The binder covers a mostly helical surface on a TetR family transcriptional regulator from Kordiimonadales, where small glycines and alanines lie among larger hydrophobic and charged side chains. The binder is a 124-residue nanobody, numbered sequentially along its chain rather than by an antibody scheme. Nothing here is measured: every structure and outcome is a prediction.

Target: MPRVARLSRADLTQAFHDVFSARGYDGASLSALAEAAGLRKATLYHHFPGGKKTMARQVLAHAGGRLRTLVLAPLHGEEDAGARLRNSLDGTALYYGGHVPVCLMNALMFGEGAFLFGPQIRTAVAVWRQGLAAALAETRFAAGDAQDEARAALDHIQGALVRCRLEGGRGPLEQALDMLRHRWS

Starting nanobody: QVQLVESGGSLVQPGGSLRLSCAASGRTFDINVMGWFRQAPGKEREFVAAIQVIFGVTNYADSAKGRFTLSRDNTKNTVYLQMNSLKPDDTAVYYCAASVGDDFGLGPEDYDYWGQGTQVTVSS

This is the structural model for those sequences.
Amino acid sequence: MPRVARLSRADLTQAFHDVFSARGYDGASLSALAEAAGLRKATLYHHFPGGKKTMARQVLAHAGGRLRTLVLAPLHGEEDAGARLRNSLDGTALYYGGHVPVCLMNALMFGEGAFLFGPQIRTAVAVWRQGLAAALAETRFAAGDAQDEARAALDHIQGALVRCRLEGGRGPLEQALDMLRHRWS
Amino acid sequence: QVQLVESGGSLVQPGGSLRLSCAASGRTFDINVMGWFRQAPGKEREFVAAIQVIFGVTNYADSAKGRFTLSRDNTKNTVYLQMNSLKPDDTAVYYCAASVGDDFGLGPEDYDYWGQGTQVTVSS
Repeated sequence: MPRVARLSRADLTQAFHDVFSARGYDGASLSALAEAAGLRKATLYHHFPGGKKTMARQVLAHAGGRLRTLVLAPLHGEEDAGARLRNSLDGTALYYGGHVPVCLMNALMFGEGAFLFGPQIRTAVAVWRQGLAAALAETRFAAGDAQDEARAALDHIQGALVRCRLEGGRGPLEQALDMLRHRWS
Repeated sequence: QVQLVESGGSLVQPGGSLRLSCAASGRTFDINVMGWFRQAPGKEREFVAAIQVIFGVTNYADSAKGRFTLSRDNTKNTVYLQMNSLKPDDTAVYYCAASVGDDFGLGPEDYDYWGQGTQVTVSS
């Protein structure tokens, strides 16, 4: 089908992303998704006959591309490990955009979302953790310590995102990323 | 930059099964989507299935739904297409494709890298 007259497919994907991030999979009603897209519900079904699950898959595919490009790819390259880590942290700030950043992965890990997408999300988090650990092991950290450091860093970022929601701003995320930049310098 | 190598194409009887493989090598960190297209004689290349490499979410053409399953092996940068309940209409050259784009592309023009193809023939 051609794209809808009001929004491109990329714009639709972003609108759905915002709804799923704010409400989770279960809380993202078809009415809310249609409203965010500027469509009537019937028109939404016409463009996405697989329904909410298909929309969530599209959102995850898009988020996966952003995660790889902004966060994961910088961990692999010809620069020294310190630079690769800093570039990945800068990408992390961009990946969690917006005034009050919300983690799509966490939002989808409730209710039916956890059943449908939990394995994929666990795999993606493991890839991220392992990429960080590999880069960290090329710095002052021994291999076992690098694994622990990577795990703690991801936990810290997630805790900061919870605080962003509680405080209504990006401050906690930026503080966490600045602390990691300093700690890994 | 990226090379894609397909394998597994064969002659099978109707109702049979095949598993196709596509291994990616080179600058695989640029790849966000891998998938399969097919081309029957005298027809245009058509979308079959695609998988996003980080989250593993999949998209299937209507003709593939329920019969074909796409999966990946993260450690080998390899995707697999399990094809069951094969029909004569599935006879085609199957091409592995990869894209740096963020979304599933449905047309060949949305994919940046291509394999050379593997022949699947479904006939008694």

All edits are to the binder, and each variant is compared with the template, the best design so far.

## Variant 1

Problem: Binder Gln52 in CDR2 rests on target Ala61 and Gly64, while Tyr111 in CDR3 makes no steady contact. True or false: p.Gln52Asn/p.Tyr111Phe is predicted to outperform the template?

Solution: False, it falls far short. No reliable pose emerges. The shorter asparagine may not reach the helix, but the paired edits leave the cause open.

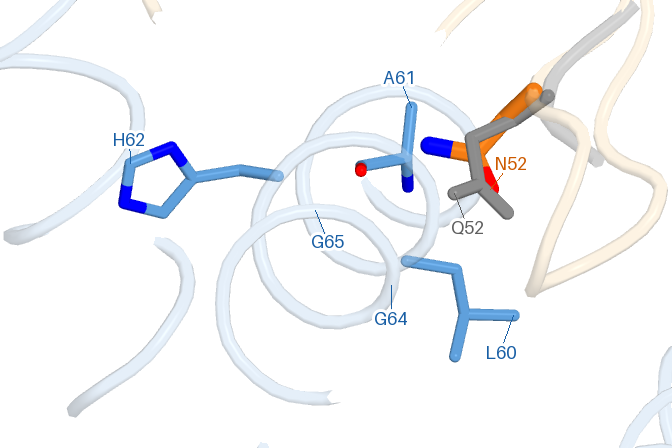
The p.Gln52Asn edit, overlaid on the template's pose near target Ala61 and Gly64, with the old side chain gray, the new one orange and target residues blue. In every panel, a dashed line is a polar contact in that particular model; the text counts only contacts that most of the models share.

## Variant 2

Problem: Binder Asn32 in CDR1 touches target Gly65, and Val57 in CDR2 touches Leu60 and Ala61. Would p.Asn32Thr/p.Val57Arg impair predicted recognition?

Solution: Yes, severely. The binder cannot be placed with confidence. A long, charged arginine may suit valine's hydrophobic spot poorly, though threonine could also be responsible.

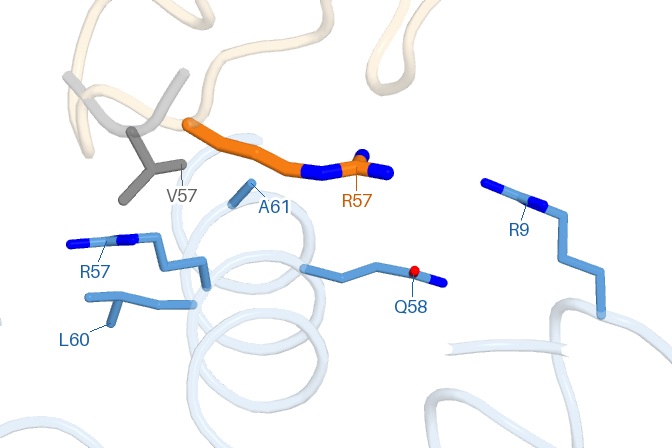
The p.Val57Arg edit near target Arg57, Leu60 and Ala61.

## Variant 3

Problem: Binder Phe55 in CDR2 nestles among target Leu60, Ala63, Gly64, Met105, Gln120, Ile121 and Ala124. Phe104 in CDR3 touches Ala61. Is p.Phe55Asn/p.Phe104Tyr expected to hold on as well?

Solution: No, far less well. Its pose is uncertain. A small, polar asparagine probably cannot fill the largely hydrophobic pocket that the ring occupies.

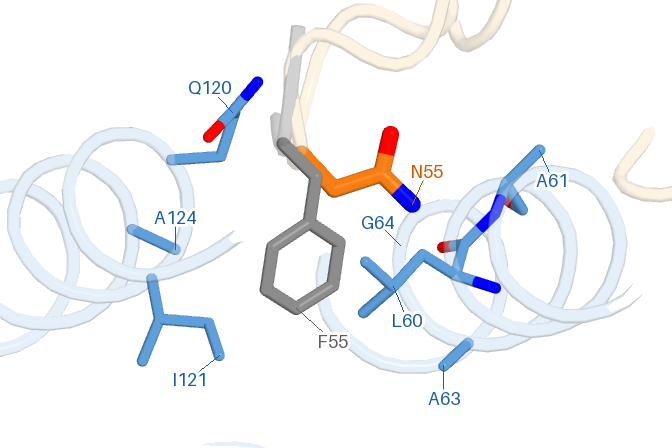
The p.Phe55Asn edit, overlaid on the template's pose near target Leu60, Ile121 and Ala124.

## Variant 4

Problem: Binder Phe55 sits in that pocket, and Phe104 against target Ala61. With p.Phe55Tyr/p.Phe104Tyr, is modelled binding tighter, looser or the same?

Solution: Much looser. Again no dependable pose appears. Each ring gains only a hydroxyl, which can be costly to bury without a partner, but either edit could be at fault.

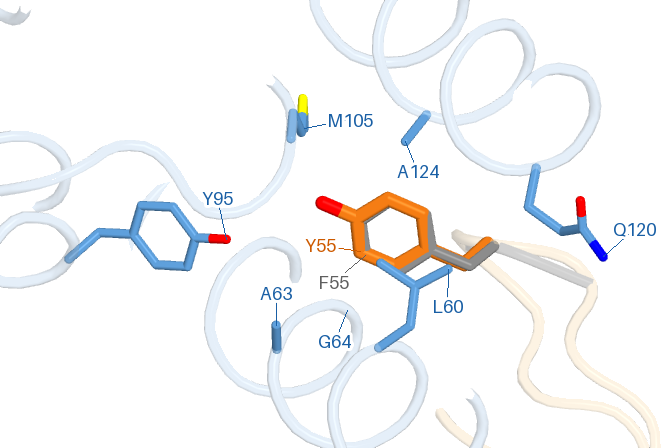
The p.Phe55Tyr edit near target Leu60, Tyr95 and Met105.

## Variant 5

Problem: Binder Phe29 in CDR1 lies against target His76 and hydrogen-bonds to Arg68 through its backbone. Phe104 touches Ala61. True or false: p.Phe29Tyr/p.Phe104Met is predicted to beat the template?

Solution: True, and it becomes the template. Tyr29 keeps both contacts, while Met104 only grazes Ala61. Binder Thr58 gains a hydrogen bond to target Arg57, Asn32 meets Arg68, Asp102 trades His62 for Gly65, and Val57 leaves Leu60. The benefit may come from this resettling.

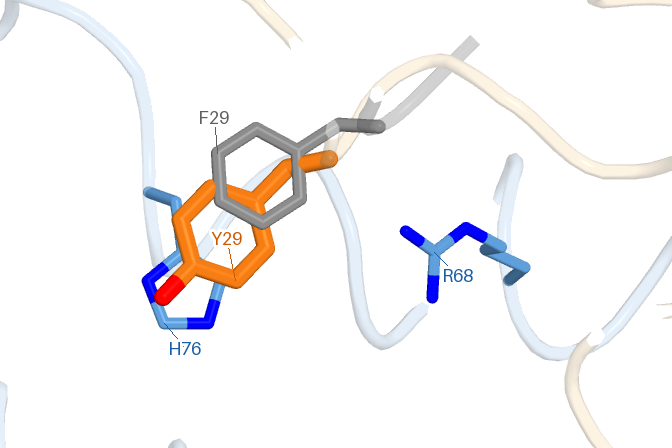
The p.Phe29Tyr edit beside target Arg68 and His76.

## Variant 6

Problem: Binder Tyr29 contacts target Arg68 and His76. Asp102 in CDR3 touches Gly65 and Arg66 and hydrogen-bonds to Thr69. Would p.Tyr29Phe/p.Asp102Ser harm predicted recognition?

Solution: No, it stays about level, and the template stands. Phe29 adds target Ala73, while Ser102 keeps only Gly65. Unless the edits offset each other, neither the tyrosine hydroxyl nor the aspartate seems essential.

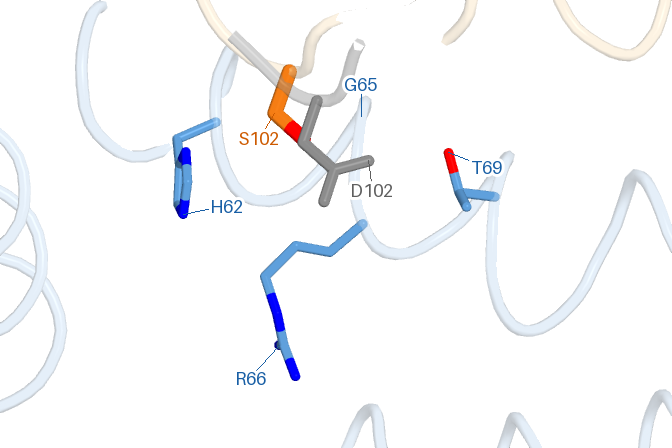
The p.Asp102Ser edit near target Gly65, Arg66 and Thr69.

## Variant 7

Problem: Binder Tyr29 leans on target His76, and Phe55 fills the pocket by Met105. Is p.Tyr29Ser/p.Phe55Pro expected to keep its hold?

Solution: No, it does far worse. No credible pose is found. Losing both aromatic rings probably removes much packing, and proline may also distort CDR2.

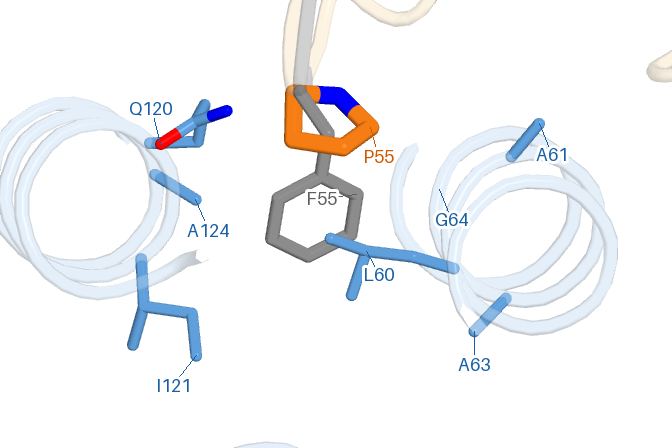
The p.Phe55Pro edit, overlaid on the template's pose near target Leu60, Gly64 and Ile121.

## Variant 8

Problem: Binder Asp30 in CDR1 brushes target Arg68 and Ala73, while Asp102 contacts Gly65, Arg66 and Thr69. Does p.Asp30Asn/p.Asp102Val give tighter, looser or unchanged predicted binding?

Solution: Tighter, and both edits carry forward. Asn30 skims Ala73, which binder Tyr29 now packs against. Val102 keeps Gly65 and Arg66 without the Thr69 hydrogen bond. Shedding charges that are costly to bury may help, though neither edit is tested alone.

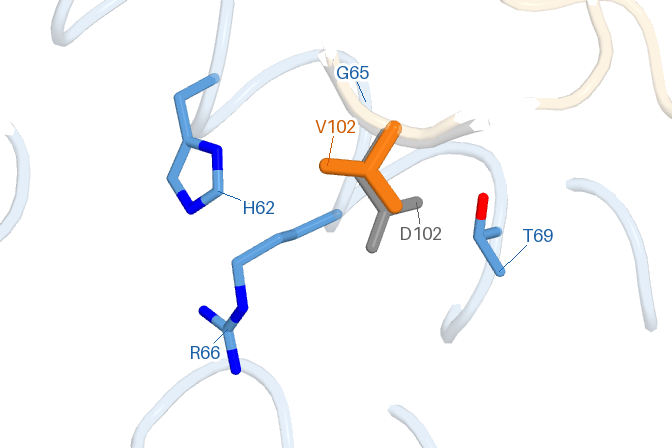
The p.Asp102Val edit near target His62, Gly65, Arg66 and Thr69.

## Variant 9

Problem: In CDR2, binder Ile54 touches target Gly64 and Arg68, and Thr58 hydrogen-bonds to Arg57 through backbone and side chain. True or false: p.Ile54Leu/p.Thr58Ile is predicted to outperform the template?

Solution: True, making it the new template. Leu54 adds target Leu67, Leu72, Ala124 and Val127. Ile58 keeps only the backbone bond, and binder Met104 settles onto Ala61. Leucine branches farther from the backbone, which plausibly lets it reach deeper between the helices.

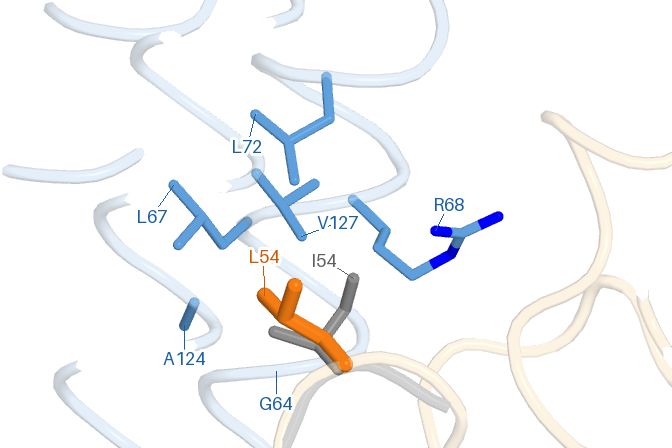
The p.Ile54Leu edit among target Leu67, Leu72, Ala124 and Val127.

## Variant 10

Problem: Binder Tyr29 covers target Ala73, His76 and Gly77 and bonds to Arg68. Val53 in CDR2 also touches Arg68. Would p.Tyr29Lys/p.Val53Phe impair predicted recognition?

Solution: Yes, so the template stays. Lys29 retains only His76, and Phe53 still touches Arg68. Target Arg68 gains a hydrogen bond from binder Asn32 but loses those to the backbone at 28 and 29, and binder Arg72 brings a like charge close. CDR1 appears less well anchored.

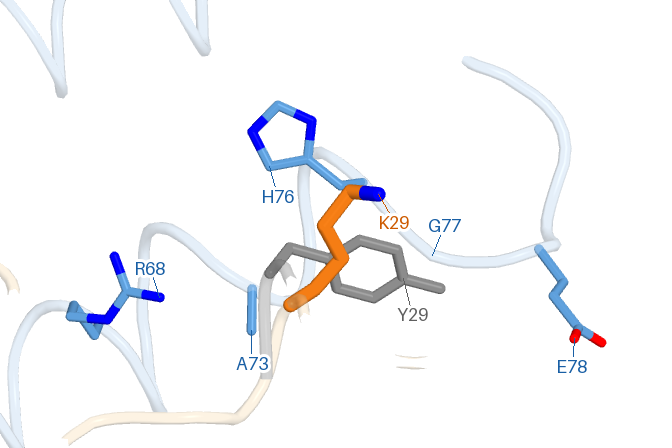
The p.Tyr29Lys edit near target Arg68, Ala73 and His76.

## Variant 11

Problem: Binder Asn32 touches target Gly65 and hydrogen-bonds to Thr69, while Leu54 occupies the hollow by Leu67 and Val127. Is p.Asn32Ser/p.Leu54Tyr expected to hold on equally well?

Solution: No, much less well. Its placement is unreliable. Tyrosine may be too bulky and polar for the hollow, and serine too short to reach Thr69.

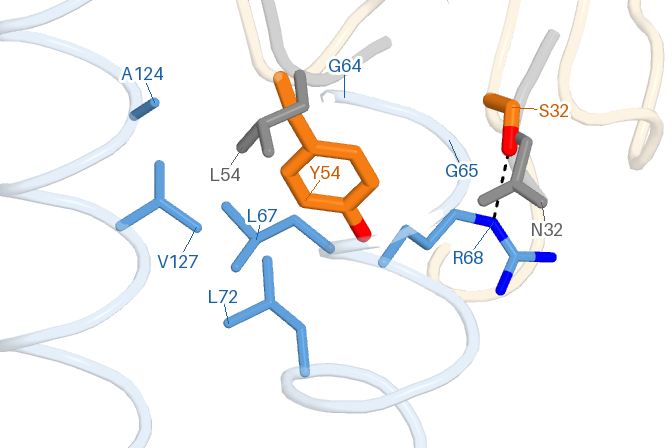
The p.Leu54Tyr and p.Asn32Ser edits near target Gly65, Leu67 and Leu72.

## Variant 12

Problem: Binder Gln52 rests on target Ala61 and Gly64, and Leu54 reaches Leu67, Leu72, Ala124 and Val127. For p.Gln52Glu/p.Leu54Ile, is computed binding tighter, looser or the same?

Solution: Looser. Glu52 keeps its contacts, but Ile54 touches only Gly64 and Arg68, and binder Met104 leaves Ala61. This supports the value of leucine's reach, although glutamate's charge may also cost something.

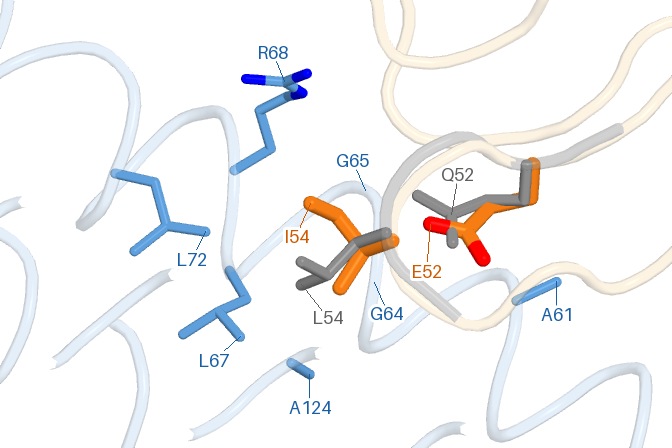
The p.Leu54Ile and p.Gln52Glu edits near target Ala61, Gly64 and Arg68.

## Variant 13

Problem: Binder Tyr29 spans target Arg68, Ala73, His76 and Gly77, and Phe55 reaches Met105 in its pocket. True or false: p.Tyr29Gly/p.Phe55Leu is predicted to surpass the template?

Solution: False, by a wide margin. Gly29 scarcely meets Arg68 and Ala73, Leu55 loses Met105, and binder Arg72 nears the similarly charged target Arg68. Both replacements seem too small.

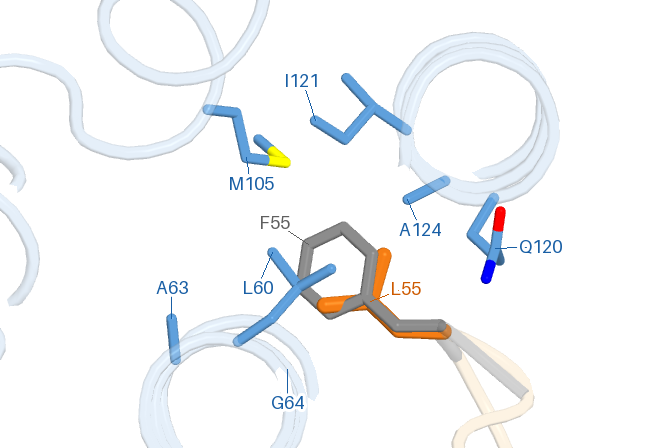
The p.Phe55Leu edit near target Leu60, Met105 and Ile121.

## Variant 14

Problem: Binder Tyr29 lies over the patch around target His76, and both it and Leu54 contact Arg68. Would p.Tyr29Asn/p.Leu54Phe damage predicted recognition?

Solution: Yes, greatly. Asn29 keeps only His76. Phe54 retains the hydrophobic partners but loses Arg68, and binder Met104 leaves Ala61. Losing both contacts with Arg68 may be the main cost.

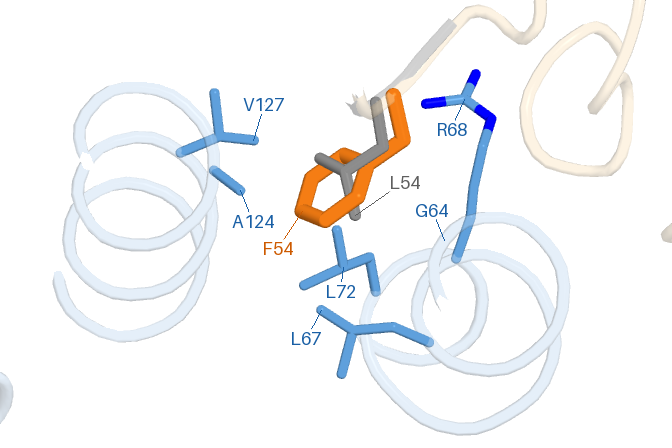
The p.Leu54Phe edit near target Leu67, Arg68 and Leu72.

## Variant 15

Problem: Binder Phe55 packs between target Leu60, Met105 and Ile121, while Val57 touches Arg57 and Ala61. Is p.Phe55Tyr/p.Val57Thr expected to hold on as firmly?

Solution: No, far less firmly. Tyr55 loses Met105, Thr57 loses target Arg57, and binder Met104 leaves Ala61. Both variants carrying Tyr55 fare badly, suggesting that the pocket tolerates a hydroxyl poorly, though neither isolates it.

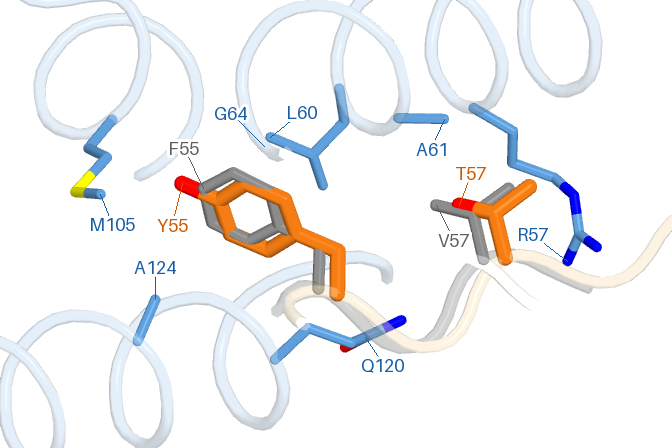
The p.Phe55Tyr and p.Val57Thr edits near target Arg57, Ala61 and Met105.

## Variant 16

Problem: Binder Ile31 in CDR1 bonds to target Arg68 through its backbone, and Leu54 fills the neighbouring hollow. Does p.Ile31Leu/p.Leu54Arg make predicted binding tighter, looser or no different?

Solution: Far looser. No trustworthy pose results. Arginine would put a positive charge in a hydrophobic site beside target Arg68, making it the likelier cause.

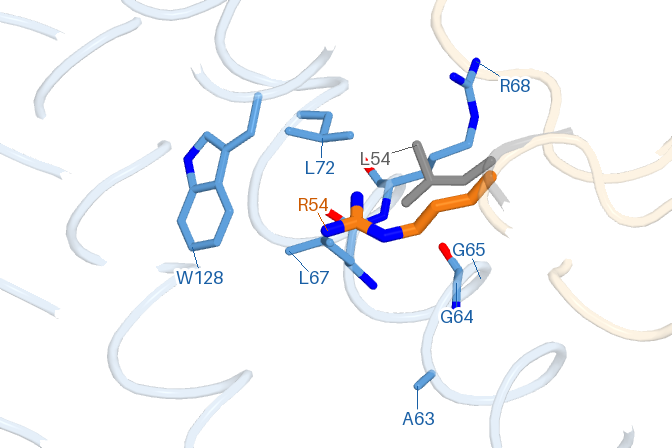
The p.Leu54Arg edit, overlaid on the template's pose near target Leu67, Arg68 and Leu72.

## What the target wants

The best design is variant 9, carrying p.Phe29Tyr/p.Asp30Asn/p.Ile54Leu/p.Thr58Ile/p.Asp102Val/p.Phe104Met. It is predicted to bind far better than the starting nanobody, with a confidently modelled interface.

Final nanobody: QVQLVESGGSLVQPGGSLRLSCAASGRTYNINVMGWFRQAPGKEREFVAAIQVLFGVINYADSAKGRFTLSRDNTKNTVYLQMNSLKPDDTAVYYCAASVGVDMGLGPEDYDYWGQGTQVTVSS

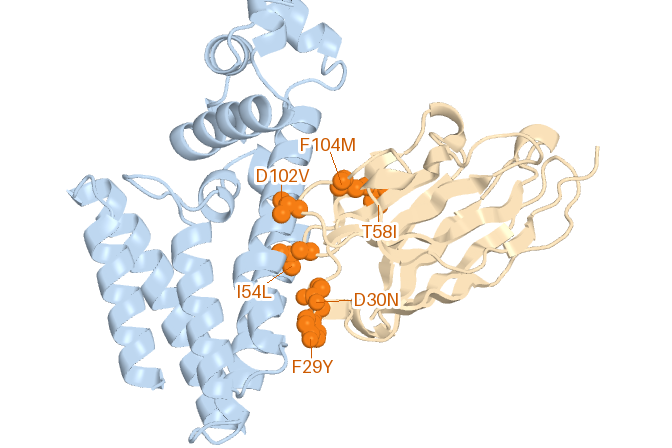
The whole final complex, with the target pale blue, the binder pale orange and side chains that differ from the start as orange spheres.

The predictions favor a hydrophobic pair in CDR2: binder Leu54 reaching target Leu67, Leu72 and Val127, and Phe55 filling the pocket by Leu60, Met105 and Ile121. In CDR1 they favor tyrosine or phenylalanine at 29 against target His76, with the backbone at 28, 29 and 31 bonded to Arg68.

Around this core, the favored design keeps binder Asn32, Gln52 and Val57, bonds the backbone of Ile58 to target Arg57, and lays nonpolar Val102 and Met104 along the helix, with Asp103 hydrogen-bonded to target His62.

Because edits come in pairs, each preference is an inference. The predictions argue against small or charged replacements for the ring at 29, aromatic or charged residues at 54, smaller or more polar ones at 55, and positive charge close to target Arg68.